Side-chain recognition between an antibody Fv and a secreted protein

The target is a secreted protein, or one domain of it: MQTASALARPAHAQRTVDLEAEMAYWRQAHANGRLGRHGFSDYASLLKMGYDVYLAYPRATEAQLYRVLQESYHHLAPSLAVPWDEARWLVRHAWHHLQQSGRSH

The starting antibody Fv is: VH: QVQLVQSGAEVKKPGASVKVSCKAFGYTFEKYNMHWVRQAPGQGLEWVGWIDPLDGYTNYAQKFQGRVTMTRDTSISTAYMELSRLRSDDTAVYYCARLDLFERVLVIWGQGTMVTVSS VL: DIQMTQSPSSVSASVGDRVTIACRASESIKKKLNWYQQRPGKAPQLLIYAASKLQSGVPSRFSGSGSGTDFTLTINSLQPEDFATYYCQQSLDTTFTFGGGTKLEIK

Predicted complex (target, then binder):
């Protein structure tokens, strides 16, 4: 598969993520006690997985993204500290936050 | 306007089951987890569990494991809680409440459903 | 499970008083602590989230503080409508735990 960036063309509704900005936001949320009991590196791994899923399927609905996330999580689960019920909650919030960030006033 | 409307009061005998409904209005039902919380007369709040309406995934308090079943029907934006093998200490008001996305707080509550278990 | 202990279980106070209600968690919950008000015969209503943030529409006489294991809810200048039971609740886990409640009686 050839990546969209390799073609350098204006795709339909381009789905982009300022990963540095998103991770800065979540690091601050973690420092403010808004995430759960795990260390930030554990949450960062999940957030990156969620953003990777989001970018890989630019026309997918939230339900379709969620199914992909579930599959990805289960492939990696032995190495993940955060249980699935918390992971699914976090990544869905990350997708919503990303959509809100992409819409300035 | 975001609103949760629950089914009416129920009177049951010990050993029976009850199924309480919670219909959602004014938001995308599948987007938010639905929690169930109960309160026995004169007592405090007790968390029962939650369901993710998107795929039906559930998490129950250990006390209710094996007796509670939470389901949903996305076509009518309705969540259900069924409690089986009822006993007198299951007499309580049962609330549904929607989880907020960012703060894990229960802001929107149903009006409550009184379930009375008596011989 | 994370256990939440509230104290006192009840308190009597006069209109205009300052009332403080304590909530203690069995392990650190950082700032993942919410406060609810429940008036007789009504569903609970959120007052405070994230330990100290006021929910929209809640009077400024309510405030919350704390982090880790020890938290307080303070009502400055108690009003007659504040007669209610108050519950703390941890939201660190996806499984929730409520405190036992504090009943506030107005004298």

HC and LC denote the antibody's heavy and light chains, each numbered sequentially. All structures and binding effects described here come from computation, and none has been measured.

The target site combines helical residues, including Y66, D85, R88, W89, R92 and H93, with a loop running from G33 to R37. The HC mainly faces the helices, and the LC mainly faces the loop. Each design is made from, and compared with, the best so far, called the reference.

(1) LC K32F replaces a CDR-L1 lysine that lies against target R34 and hydrogen-bonds to its backbone. Predicted affinity is higher, and this design becomes the reference. The phenylalanine spreads across target G33, R34, L35 and G36. Elsewhere, HC W50 and L101 gain contact with target W89, while HC L101 lets go of target H93 and H96. An uncharged, nonpolar side chain probably suits this arginine-bearing loop better than another positive charge.

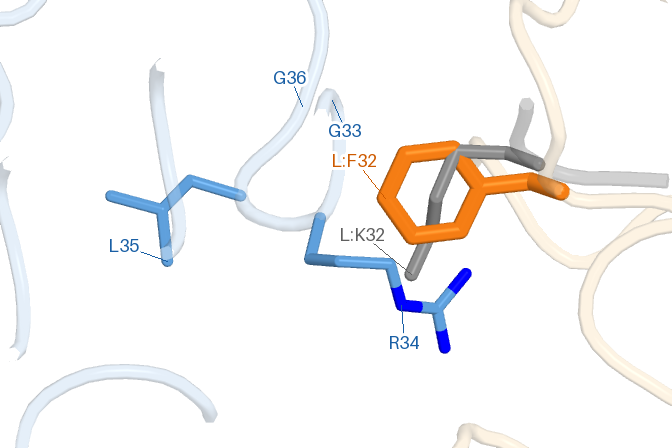
LC K32F beside target G33, R34, L35 and G36, with the old side chain gray, the new one orange and target residues blue. In every panel, a dashed line is a polar contact in that particular model; some don't hold up in repeat predictions, and the text doesn't count them.

(2) HC T28Y changes a threonine with no lasting target contact, and HC D55Y changes an aspartate that forms a salt bridge with target R88. The pair is predicted to be strongly deleterious. No reliable binding geometry emerges. Loss of the salt bridge is the likelier cause, although neither edit is tested alone.

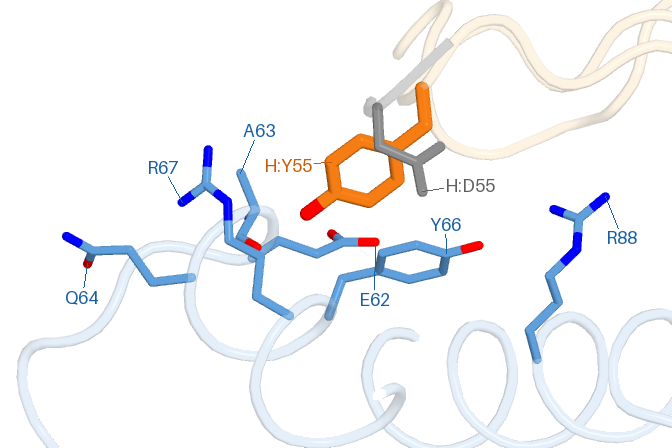
HC D55Y with target E62, A63, Y66 and R88.

(3) HC F102H and E103D alter neighbors in CDR-H3. The phenylalanine rests against target H93, H97 and Q100, and the glutamate pairs with target R34. Together the edits are predicted to be beneficial, and both are carried forward. The aspartate keeps the salt bridge, while the histidine touches only target H93. A smaller, polar ring may suit this polar patch, though the contacts alone do not explain the gain.

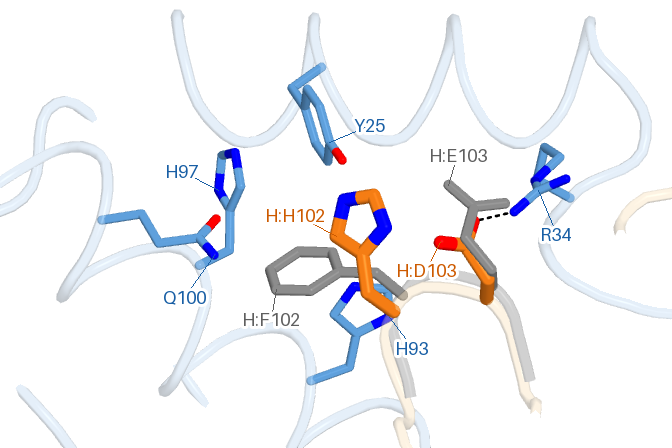
HC F102H and E103D with target R34, H93, H97 and Q100.

(4) HC L54E replaces a leucine lying on target A63, Y66 and R92, and HC H102M replaces the histidine beside target H93. Predicted affinity is lower, so the reference stands. The glutamate sits close to target E62, where like charges probably repel. The methionine touches target H93 and R34, bonding to the latter through its own backbone, while HC R104 loses a hydrogen bond to the backbone of target L35. Either edit could be responsible.

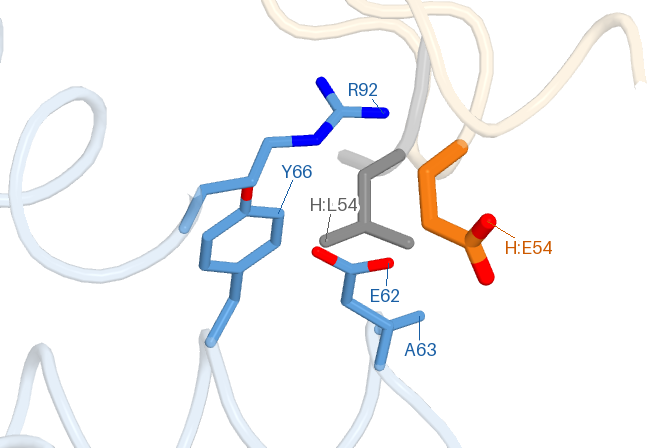
HC L54E among target E62, A63, Y66 and R92.

(5) LC D93M and T94I fall in CDR-L3, where the aspartate pairs with target R37 and the threonine touches target D85, E86 and W89. Predicted affinity is much lower, and the antibody cannot be placed with confidence. Two nonpolar replacements remove a charge and a hydroxyl group, plausibly a poor match for such a charged surface.

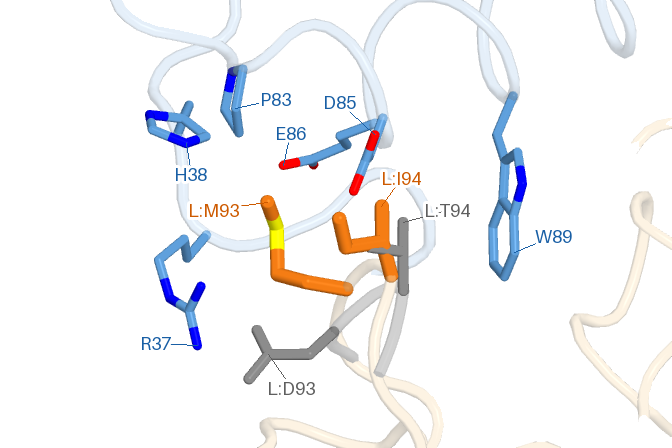
LC D93M and T94I, laid onto the reference pose, with target R37, D85, E86 and W89.

(6) HC E30R and D55R reverse two charges. The glutamate hydrogen-bonds to target R92 through its own backbone, and the aspartate touches target Y66 and pairs with target R88. This design is predicted to be strongly deleterious. Its pose is uncertain, but repulsion between the added arginines and those of the target is a reasonable inference.

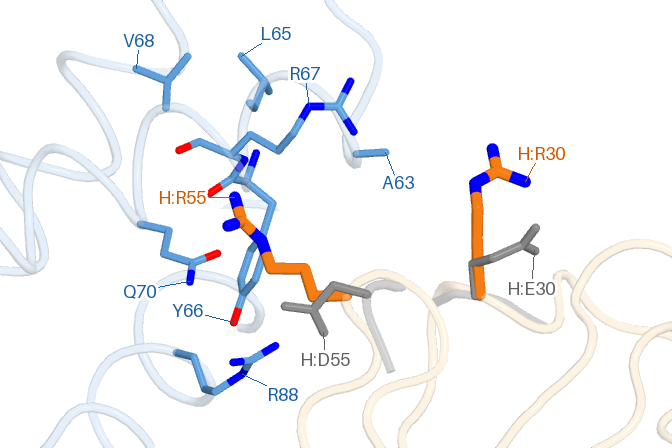
HC E30R and D55R, superimposed on the reference pose, with target A63, Y66, R67 and R88.

(7) HC D103P replaces the salt-bridge partner of target R34, and LC F96E replaces a ring in contact with target W89. The result is a far lower predicted affinity, with no dependable model of the complex. Proline removes a charge and restricts the loop's backbone, while glutamate would put a charge against the target's indole ring. Both may contribute.

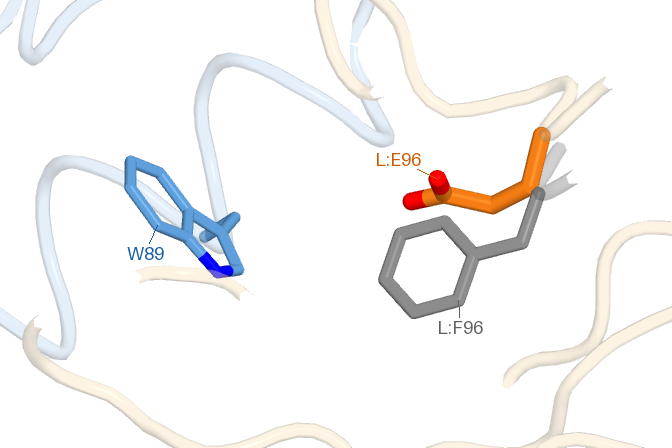
LC F96E next to target W89.

(8) HC R104N is a single edit to a CDR-H3 arginine that lies along target W89 and hydrogen-bonds to the backbone of target L35. It is predicted to be strongly deleterious, and the loss belongs to this position alone. The new contacts cannot be assigned, but asparagine is probably too short to do both jobs. It also lacks the charge that pairs with target E86 in the starting design.

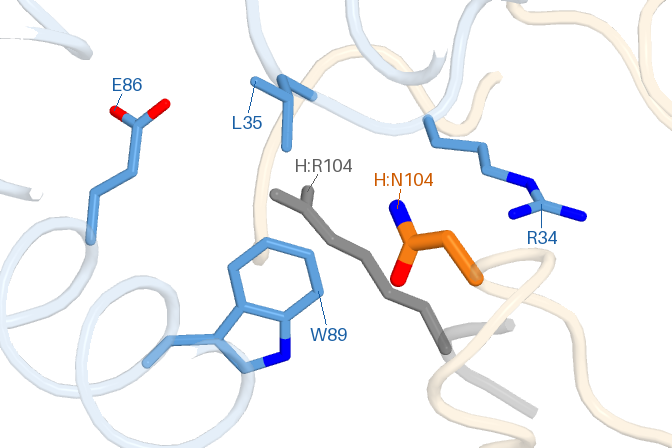
HC R104N with target R34, L35, E86 and W89.

(9) HC H102F returns the histidine touching target H93 to phenylalanine, leaving HC D103 in place. Predicted affinity is lower, which isolates a preference for histidine in this background. The phenylalanine still touches target H93, and its backbone bonds to target R34, while HC R104 loses its bond to target L35. Design 4 shows the same exchange, suggesting that nonpolar residues here settle CDR-H3 less favorably. Histidine stays.

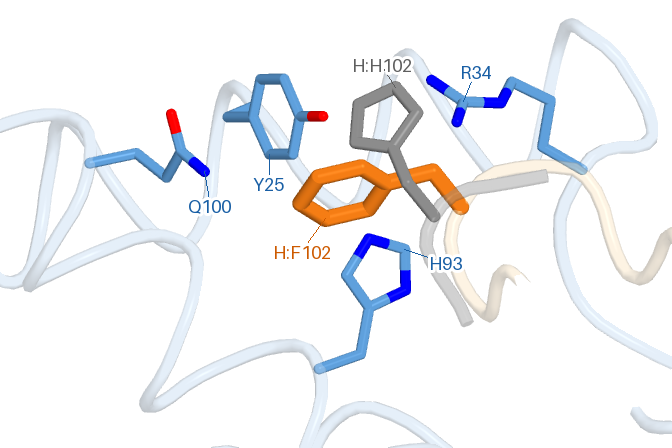
HC H102F with target Y25, R34, H93 and Q100.

(10) HC L101I and LC T94F change two neighbors of target W89, of which the threonine also touches target D85 and E86. Predicted affinity falls sharply. The isoleucine lies against target H93 and H96, with a backbone hydrogen bond to target W89, and the phenylalanine keeps the threonine's partners. HC H35, W50 and L99, however, all lose contact with target W89. Altered branching or added bulk seems to disturb the pocket around that ring, and new polar bonds from HC H102 and R104 do not make up for it.

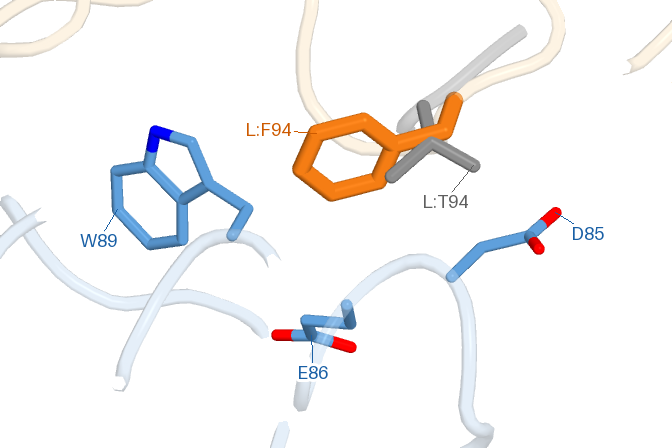
LC T94F with target D85, E86 and W89.

(11) HC N33L replaces an asparagine that just grazes target W89, and HC L101H replaces a leucine resting on the same residue. The combination is predicted to be strongly deleterious. The new leucine finds no stable partner, the histidine lies against target H93, and HC H35 and W50 part from target W89. HC R104 also loses its bond to target L35. Poorer enclosure of the tryptophan is again a likely cause.

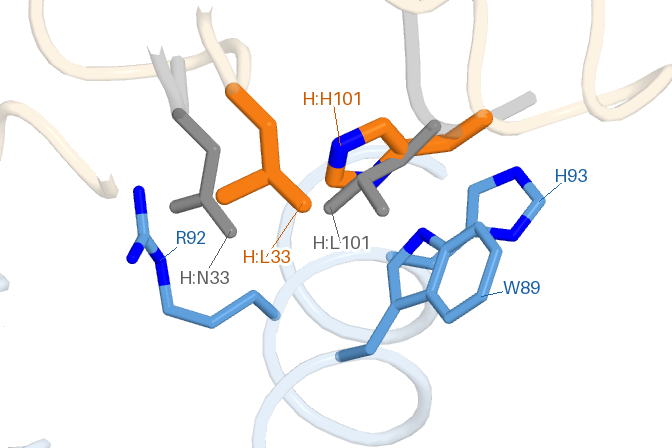
HC N33L and L101H with target W89, R92 and H93.

(12) HC K31D changes a lysine that touches target H96 and hydrogen-bonds to target Q99 and, through its backbone, to target R92. HC L101N changes the leucine on target W89. Predicted affinity is far lower. The antibody shifts, with the aspartate forming a salt bridge to target R34 and the asparagine bonding to that residue's backbone. HC H35 and W50 leave target W89, and HC L54 leaves target A63. The new polar bonds apparently cannot replace this packing.

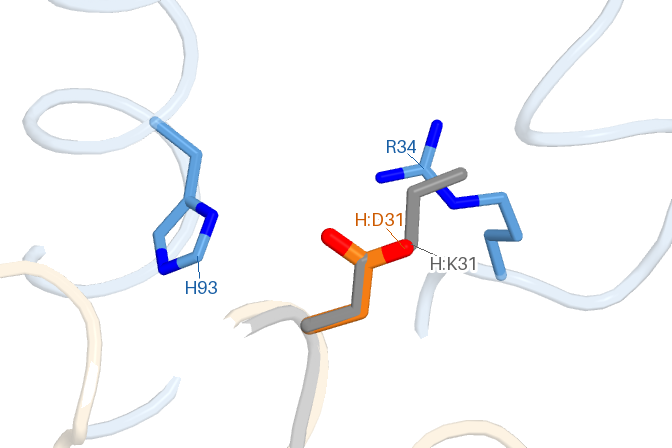
HC K31D with target R34 and H93, the reference antibody being laid onto the new pose.

(13) HC D52G removes a side chain that pairs with both target R88 and R92, and HC L101I alters the branching beside target W89. A large drop in predicted affinity follows, and the binding geometry is unresolved. Losing the carboxylate is a plausible cause, but the isoleucine, also present in design 10, may share the cost.

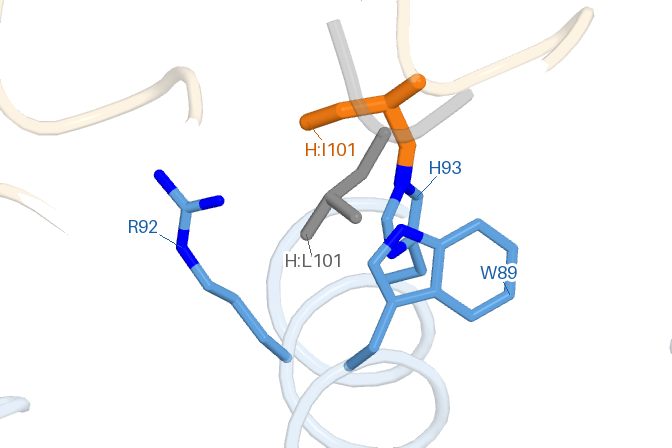
HC L101I with target W89, R92 and H93.

(14) LC F32L replaces the ring covering target G33 to G36, and LC K53R replaces a lysine near the like-charged target R34. The edits are predicted to be beneficial, and both enter the reference. Leucine and arginine each lie against target R34, although the like charges remain close. HC H102 and the backbone of HC L101 gain hydrogen bonds to target H93. A closer fit around target R34 may help CDR-H3 settle, but neither edit can be credited alone.

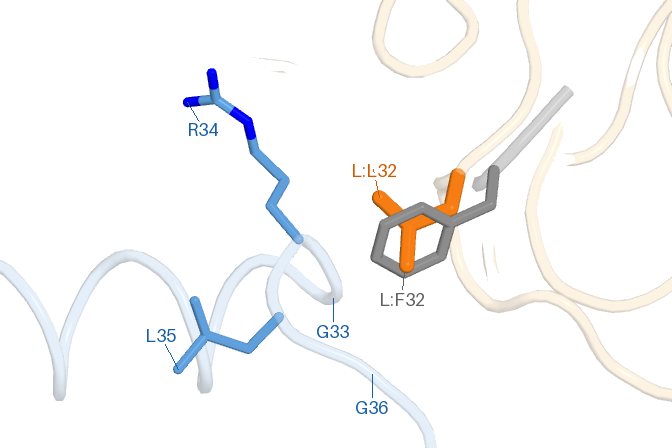
LC F32L beside target G33, R34, L35 and G36.

(15) HC D52T and D55E alter the two CDR-H2 aspartates. Both pair with target R88, and HC D52 also pairs with target R92 and hydrogen-bonds to target Y66. Predicted affinity is much lower, and no trustworthy pose is found. Threonine removes one charge and glutamate moves the other outward, so the number of carboxylates, their placement or both probably matter.

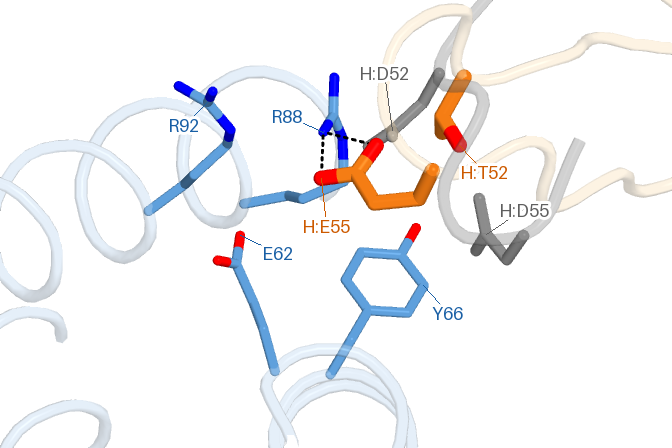
HC D52T and D55E with target E62, Y66, R88 and R92.

Design 14 is the best of the series, with a confidently modelled interface and a predicted affinity far above that of the start. It differs from the start by HC F102H, HC E103D, LC K32L and LC K53R.

Its sequence is: VH: QVQLVQSGAEVKKPGASVKVSCKAFGYTFEKYNMHWVRQAPGQGLEWVGWIDPLDGYTNYAQKFQGRVTMTRDTSISTAYMELSRLRSDDTAVYYCARLDLHDRVLVIWGQGTMVTVSS VL: DIQMTQSPSSVSASVGDRVTIACRASESIKKLLNWYQQRPGKAPQLLIYAASRLQSGVPSRFSGSGSGTDFTLTINSLQPEDFATYYCQQSLDTTFTFGGGTKLEIK

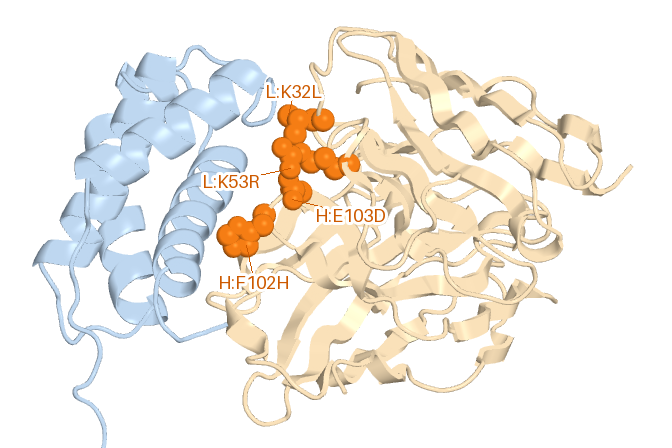
The whole final complex, with the target pale blue, the antibody pale orange and side chains that differ from the start as orange spheres.

The predictions favor a binder that closely encloses target W89, here with HC H35, W50, L99, L101 and R104 and LC T94 and F96. The long, charged HC R104 has the most direct support. Leucine at HC 101 and a small threonine at LC 94 also appear worth keeping, although their replacements always come with another edit.

Around this core, the favored designs meet the target's arginines with acids: HC D52 and D55 at target R88, HC D52 at target R92, HC D103 at target R34 and LC D93 at target R37. They keep a nonpolar HC L54 against target A63 and Y66, and prefer histidine to phenylalanine at HC 102, beside target H93. At LC 32 they favor a nonpolar side chain against the target loop, at best leucine accompanied by LC R53.

The predictions argue against removing or reversing those acidic charges, placing an acid beside target E62 or W89, and trading the packing around target W89 for extra polar bonds.